# Nanobody design against Pelotomaculum thermopropionicum FabZ

The target is the 3-hydroxyacyl-[acyl-carrier-protein] dehydratase FabZ from Pelotomaculum thermopropionicum.

Target sequence: MLDINQIKEIIPHRYPFLLVDRILSVEDGRKAVGLKNVSANEPYFQGHFPGYPVMPGVLIIEAMAQVGAVAVLRLPEFAGKMAFFAGIDRARFRRQVVPGDQLRIEVELQKLRGTVGKARGAAYVGQELAAEAELMFAVR

Starting nanobody (VHH) sequence: EVQLVESGGGQVETGGSLRLSCQASGSVSLINYDAWFRQRPGKEREFVATINVKKGTPTYGSSVKGRFTISRDNAKSTVYLQMNSLKPEDTAVYYCYAQTFTARSWGQGTQVTVSS

Co-folded model of the target and the binder:
């Protein structure tokens, strides 16, 4: 398990854009499982939406990318590097995510060739799949 | 905590060879990766080679592949970098690196100078 201080040593993201609170398990370069607590205090709820707080679907995908980046950037050849989106495919949003929810985010790398890779991500609230996508990324 | 001490640096002519060693002490059973990085004059620290301790699988930076070999003596918790066919561009401070699940450790570095 990695706490927030250990996560900050691996990925460059910071408040207000650092979304992942904890890494529950990681196999370097292969997969990771992370947690995101969705709090009413998060700044995007001010605008998304007034009177109807729901986590933006695109930020769920961003959280998947942050979990995946932990698995990739723990490889010594990528230490100190950054990961960038190259594409997002087949994104689906299956339920709304609201304040009080906890996301369990599972990311599995399917391919890593040189500095370019592909991963599958899924985010759950309890047993319910909330979102899934295919993520393409580049490390630099 | 893991402490790392490098040795084997020095001066060598182009085409020559050197072998670097790195002795680990402390919580050595927790090490997942050993690695070598280097910092060339005026450049940022760059990746040279790593070895996965459990699998024994090495990975190399493109500029050293085929010329450098990383290996590990698990019983002694010592990692080696065999550097062959050295070029002036390999002149750098070489750093030993160890990574546990939660922490990263660096040696103090050893100078390698390759004369033309």
């Amino acid at each position: 398990m990695l706490d927030i201080n250990q996560i900050k040593e691996i990925i460059p993201h910071r408040y207000p854009f650092l979304l992942v609170d904890r890494i529950l398990s990681v196999e370097d370069g292969r997969k990771a499982v992370g947690l995101k607590n969705v709090s009413a205090n998060e700044p995007y709820f001010q605008g998304h939406f007034p009177g109807y707080p729901v986590m933006p679907g695109v930020l769920i995908i961003e959280a998947m990318a942050q979990v995946g980046a932990v698995a990739v950037l723990r490889l010594p050849e990528f230490a100190g590097k950054m990961a960038f989106f190259a594409g997002i495919d087949r994104a689906r949003f299956r339920r709304q995510v609201v304040p009080g929810d906890q996301l369990r985010i599972e990311v599995e790398l399917q391919k890593l060739r040189g500095t370019v890779g592909k991963a599958r991500g899924a985010a759950y609230v309890g047993q319910e799949l909330a979102a899934e996508a295919e993520l393409m990324f580049a490390v630099r | 905590e893991v402490q790392l001490v490098e040795s084997g640096g020095g001066q060598v002519e182009t085409g020559g060879s050197l072998r670097l060693s790195c002795q680990a002490s402390g919580s050595v059973s927790l090490i997942n990766y050993d690695a070598w990085f280097r910092q060339r004059p005026g450049k940022e620290r760059e990746f040279v080679a790593t070895i996965n301790v459990k699998k024994g699988t090495p990975t190399y930076g493109s500029s050293v592949k085929g010329r450098f070999t990383i290996s590990r003596d698990n019983a002694k918790s010592t990692v080696y970098l065999q550097m062959n066919s050295l070029k002036p561009e390999d002149t750098a401070v070489y750093y030993c690196y160890a990574q546990t699940f939660t922490a990263r450790s660096w040696g103090q570095g050893t100078q390698v100078t390759v004369s033309s």

All structures and changes in binding described here are computer predictions, not laboratory measurements.

## CDR1 and the edge of the interface

The first variant combines L30D in the binder's CDR1 with A103S in its CDR3 (numbering is sequential along each chain, not by an antibody scheme). Neither L30 nor A103 has a lasting contact with the target. The modelled interface is essentially unchanged. D30 and S103 do not engage the target either, which probably explains the neutral result, and the starting design remains the baseline, the best design so far.

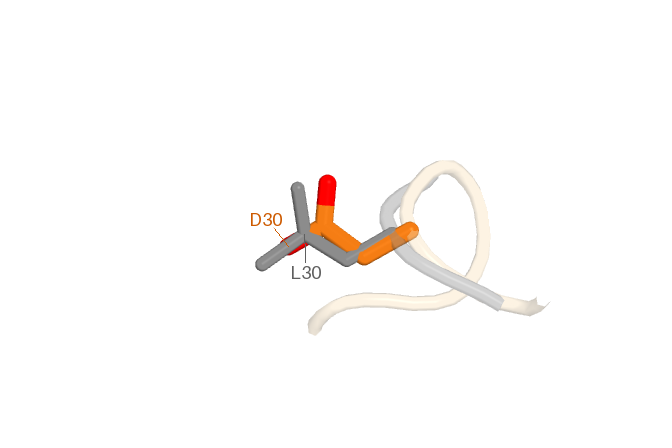
Close-up of L30D, with the old side chain in gray and the new one in orange; target residues, blue in other close-ups, are too distant to be drawn. Here and below, any dashes link polar atoms that lie close in one sampled model; the text follows the consensus of the predictions, so the two can differ.

Y33R replaces a CDR1 tyrosine that hydrogen-bonds to target D28 and rests against target D28 and P76. The edit is predicted to diminish binding sharply and is dropped. The nanobody can no longer be placed reliably on the target. Arginine might look like a natural partner for an aspartate, but this spot probably needs a broad ring that can also cover the proline.

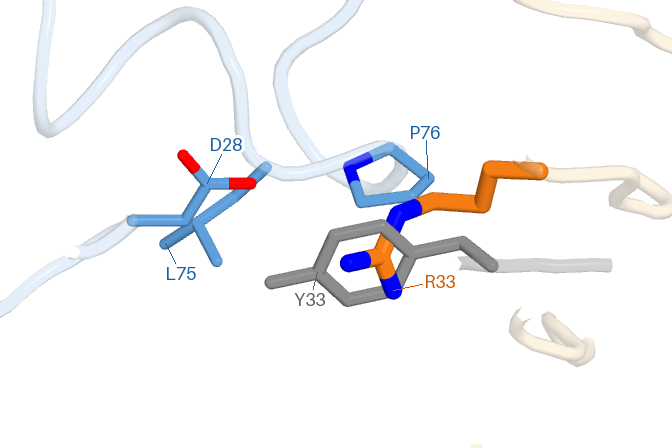
Y33R beside target D28, L75 and P76.

Y33W exchanges the same tyrosine, with its contacts to target D28 and P76, for tryptophan. This variant outperforms the baseline in silico and takes its place. W33 keeps the hydrogen bond and both packing contacts and also reaches target L75, although binder F101 stops packing against target R74. The likely advantage is that an indole offers more nonpolar surface while still carrying a hydrogen-bond donor for the aspartate.

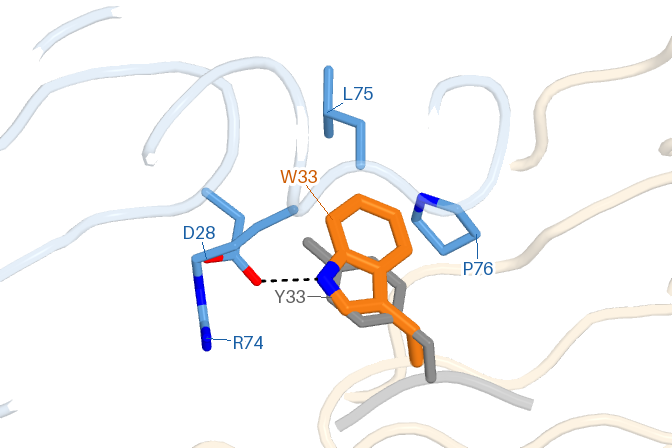
Y33W with target D28, R74, L75 and P76.

## CDR3 at the target's N-terminus

F101Y adds a hydroxyl to a CDR3 ring that lies against target M1, L2 and V26, at a position whose backbone hydrogen-bonds to target R74. The modelled interface improves, and Y101 joins W33 in the baseline. The tyrosine retains those contacts and adds a hydrogen bond to the backbone of target V26, a plausible source of the gain. Binder K55 also no longer sits close to target R30, which may ease repulsion between two positive charges.

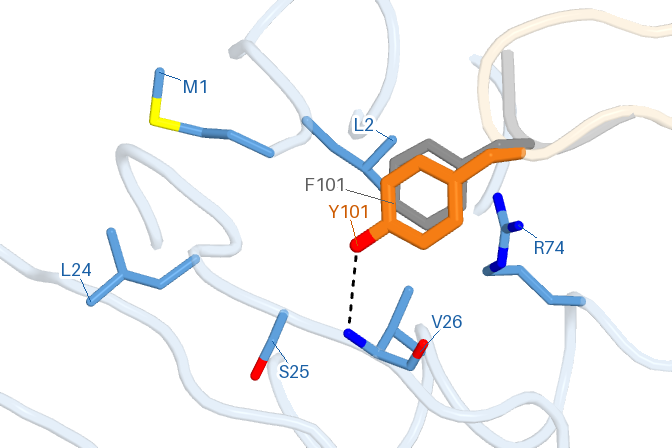
F101Y among target M1, L2, V26 and R74.

Y101W puts tryptophan in place of that tyrosine, which touches target M1, L2 and V26 and bonds to the V26 backbone. In silico, the variant underperforms by a wide margin, so Y101 stays. W101 keeps its backbone bond to target R74 and still leans on V26, but loses M1, L2 and the hydrogen bond to V26. The indole may be too bulky to settle where a single ring fits.

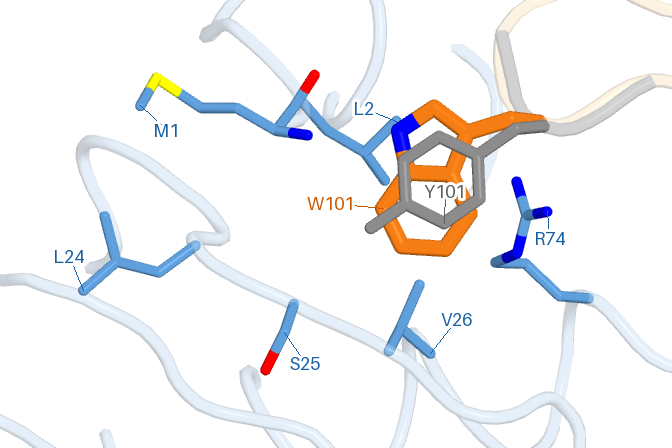
Y101W near target M1, L2, V26 and R74.

## The framework beside target P76

T50V swaps a hydroxyl for a methyl group on a framework threonine that sits against target P76. The modelled interface deteriorates, and the baseline keeps T50. V50 still touches the proline, but binder F47 no longer does. Since valine and threonine are close in shape, the hydroxyl may help maintain the arrangement that lets both framework residues meet the target.

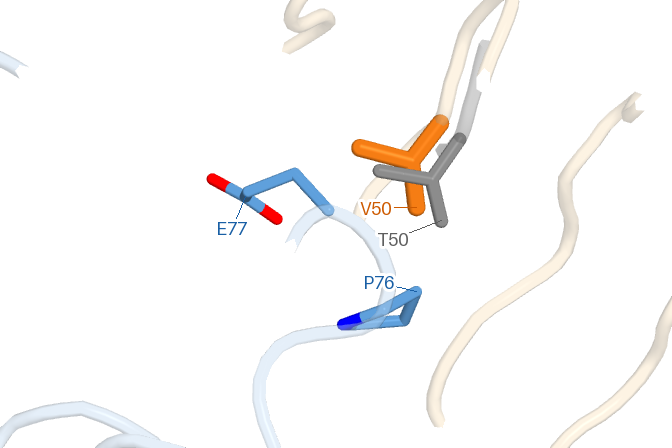
T50V next to target P76 and E77.

## CDR3 at the helix carrying target E9

R104Y changes a CDR3 arginine that hydrogen-bonds to the backbone of target E9. Predicted binding falls steeply, and the edit is discarded. No dependable binding arrangement emerges for this variant. A rigid, neutral ring is probably a poor substitute for the flexible reach, positive charge and multiple donors of arginine.

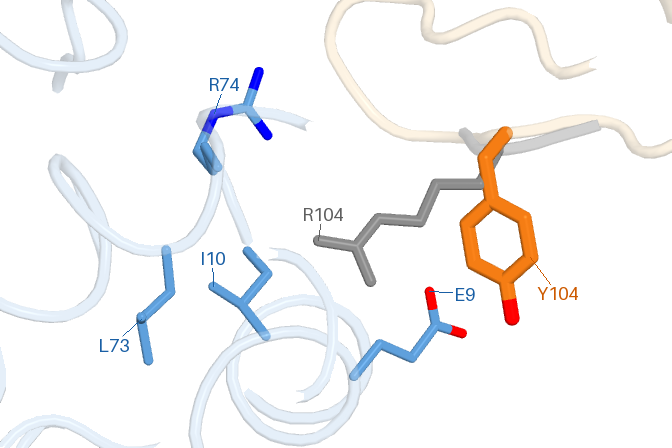
R104Y, laid onto the baseline's pose, with target E9, I10, L73 and R74.

R104L replaces the same arginine, bonded to the target E9 backbone, with leucine. The variant falls far short of the baseline in silico, so R104 is retained. L104 only grazes target E9, and its side chain cannot form hydrogen bonds. Together with the tyrosine result, this suggests that the position needs a long, positively charged donor more than nonpolar bulk.

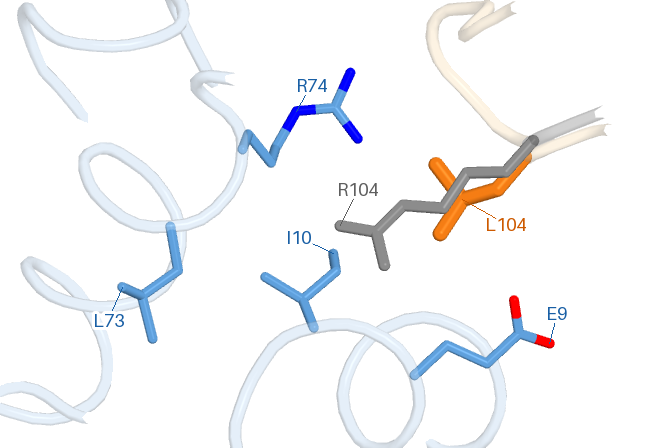
R104L with target E9, I10, L73 and R74.

## CDR3 along target R74 to P76

Y97T and Y101W come together in one variant. In the baseline, binder Y97 rests on target P76, while binder Y101 contacts target M1, L2 and V26 and bonds through its backbone to R74. The modelled interface deteriorates severely, and neither edit is kept. The complex is too uncertain for new contacts to be read. Y101W is already very damaging alone, so any added cost of removing the ring at position 97 cannot be separated out.

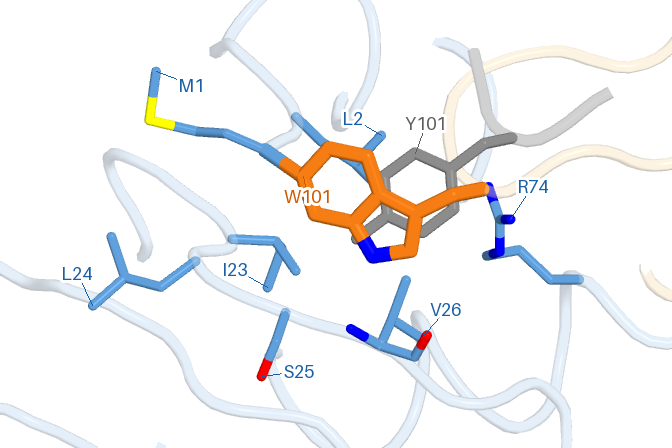
The Y101W edit of this pair, with target M1, L2, V26 and R74.

Y97F and Y101D alter the same two tyrosines, the first lying on target P76 and the second against target M1, L2 and V26. The pair is predicted to boost binding, and the baseline now carries W33, F97 and D101.

F97 stays on target P76, whereas D101 gives up all the tyrosine's side-chain contacts and keeps only the backbone bond to target R74. Elsewhere, binder F37 meets target A79, binder Q99 packs against target R74, and the backbone of binder T100 gains a hydrogen bond to R74. Binder R104 loses its bond to target E9, so that particular bond is evidently dispensable. The nanobody seems to settle more closely around target R74, perhaps helped by a small, negative residue near that arginine. Neither edit is tested alone, so the gain belongs to the pair.

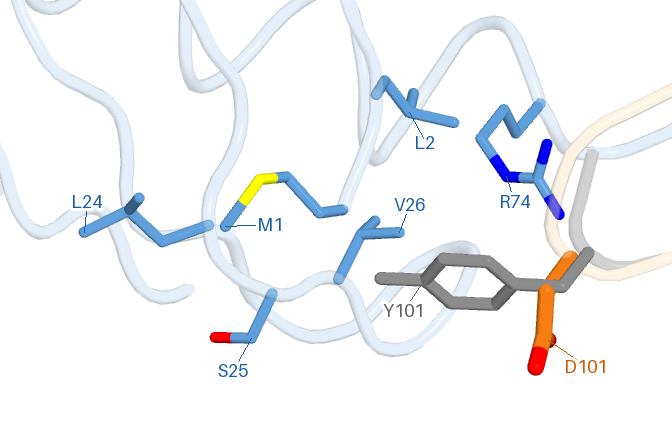
The Y101D edit of this pair, with target M1, L2, V26 and R74.

F97L replaces the phenyl ring lying on target P76 with a branched aliphatic side chain. It underperforms in silico, leaving F97 in the baseline. L97 makes only glancing contact with the proline, and binder R104 trades its packing against target I10 for a hydrogen bond to the target R74 backbone. Aromatic faces pack well against proline rings, and leucine probably lacks the reach and flat surface to do the same.

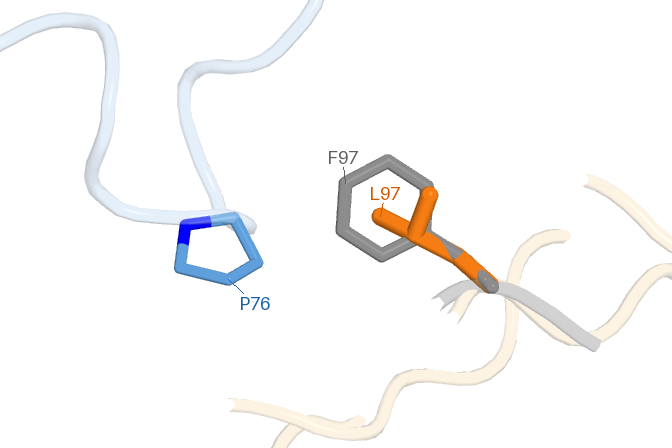
F97L beside target P76.

## The surface around target D28 and R74

W33M is paired with T50Y. Binder W33 hydrogen-bonds to target D28 and covers D28, L75 and P76, while binder T50 also touches P76. The edits are predicted to diminish binding greatly and are both rejected. The variant has no well-defined position on the target. Methionine lacks the indole's ring and donor, and tyrosine may crowd the space that threonine fills, but either edit or both could be responsible.

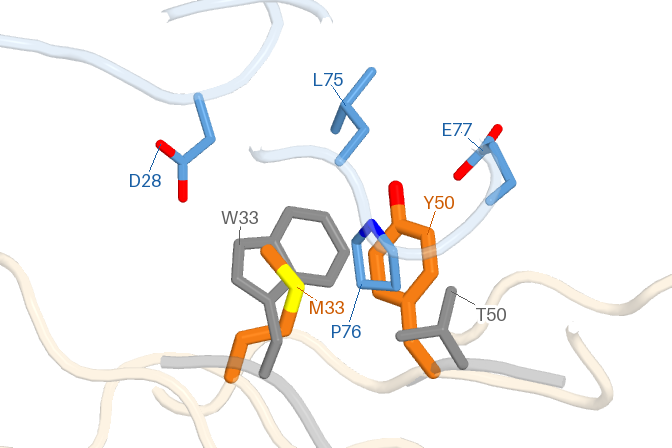
W33M and T50Y with target D28, L75, P76 and E77.

Q99W changes a CDR3 glutamine that, in the current baseline, hydrogen-bonds to target D28 and to the backbone of target R74, and also packs against R74. The modelled interface deteriorates drastically, so Q99 stays. With tryptophan, the prediction does not settle on a convincing complex. A slim amide can bridge these two polar partners, whereas an indole probably neither fits nor supplies both bonds.

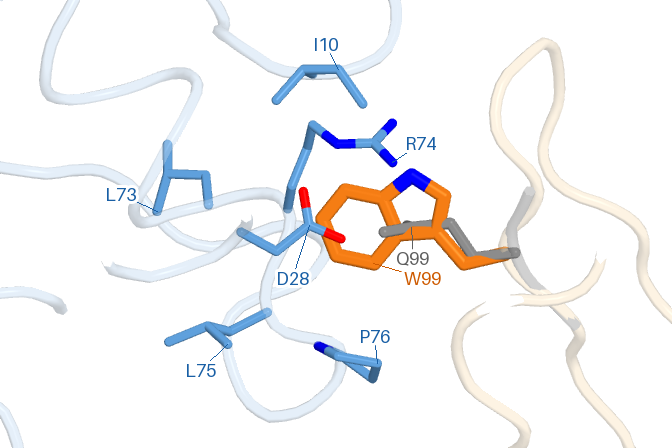
Q99W, laid onto the baseline's pose, with target I10, D28 and L73 to P76.

Q99E and T102Y edit the glutamine linking target D28 and R74 along with a CDR3 threonine that now touches target L2. This variant heavily underperforms in silico and is set aside. Its placement is too doubtful to assign contacts. Glutamate would remove the amide's donor group and put a negative charge beside target D28, a plausible penalty, though the bulk of Y102 could also contribute.

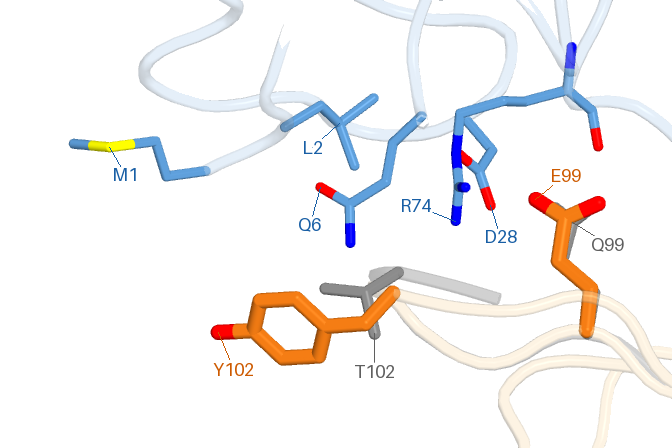
Q99E and T102Y, laid onto the baseline's pose, with target M1, L2, Q6, D28 and R74.

Q99F and D101Y replace the same bridging glutamine and the aspartate whose backbone bonds to target R74. A large loss of binding is predicted, and the baseline is unchanged. The model finds no trustworthy way to seat the nanobody. Tyrosine at position 101 is tolerated in an earlier baseline, so suspicion falls on F99, whose side chain cannot hydrogen-bond, but this variant does not isolate it.

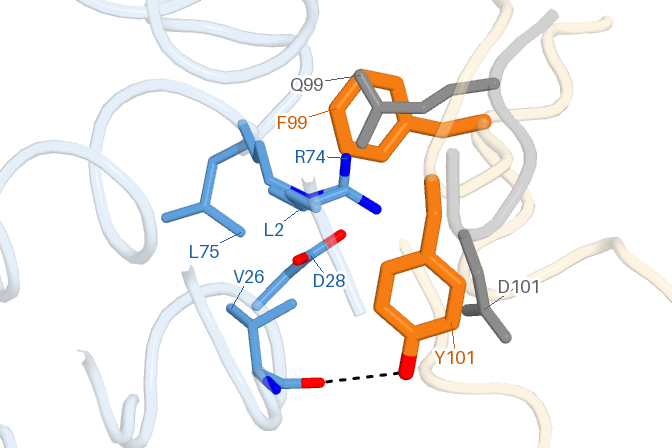
Q99F and D101Y with target L2, V26, D28, R74 and L75.

## The whole interface

The best design overall differs from the start by Y33W, Y97F and F101D, the last reached by way of tyrosine. It far outperforms the starting nanobody in silico, and its interface is predicted with confidence.

Final sequence: EVQLVESGGGQVETGGSLRLSCQASGSVSLINWDAWFRQRPGKEREFVATINVKKGTPTYGSSVKGRFTISRDNAKSTVYLQMNSLKPEDTAVYYCFAQTDTARSWGQGTQVTVSS

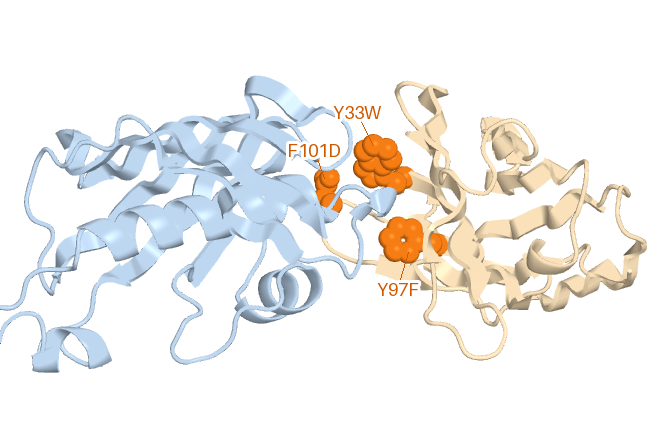
The whole final complex, with the target in pale blue, the binder in pale orange and the side chains that differ from the start as orange spheres.

The predictions favor a binder that surrounds target P76 with aromatic rings and offers hydrogen bonds to target D28 and R74. Tryptophan is the best residue tried at binder position 33, where it bonds to target D28 while covering L75 and P76. Binder position 97 favors an aromatic ring over leucine, and position 50 favors threonine over valine. Framework residues F47 and F37 extend this patch to target E77 and A79, though neither is varied.

The polar side of the modelled interface rests on CDR3. Glutamine at 99 bridges target D28 and R74, and the backbones of T100 and D101 both bond to R74. Arginine at 104 lies against target I10 and bonds to the target L73 backbone. Position 101 accepts either a single ring, preferably tyrosine, or an aspartate, which together with F97 gives the best computed result.

The predictions argue against arginine at binder position 33, tryptophan at 101, and tyrosine or leucine at 104. Every variant that replaces Q99 also fares badly, although only Q99W tests that position alone. Added bulk and apparent charge pairing are unreliable guides on this target: the favored designs keep rings against its proline and preserve the hydrogen bonds to its D28 and R74.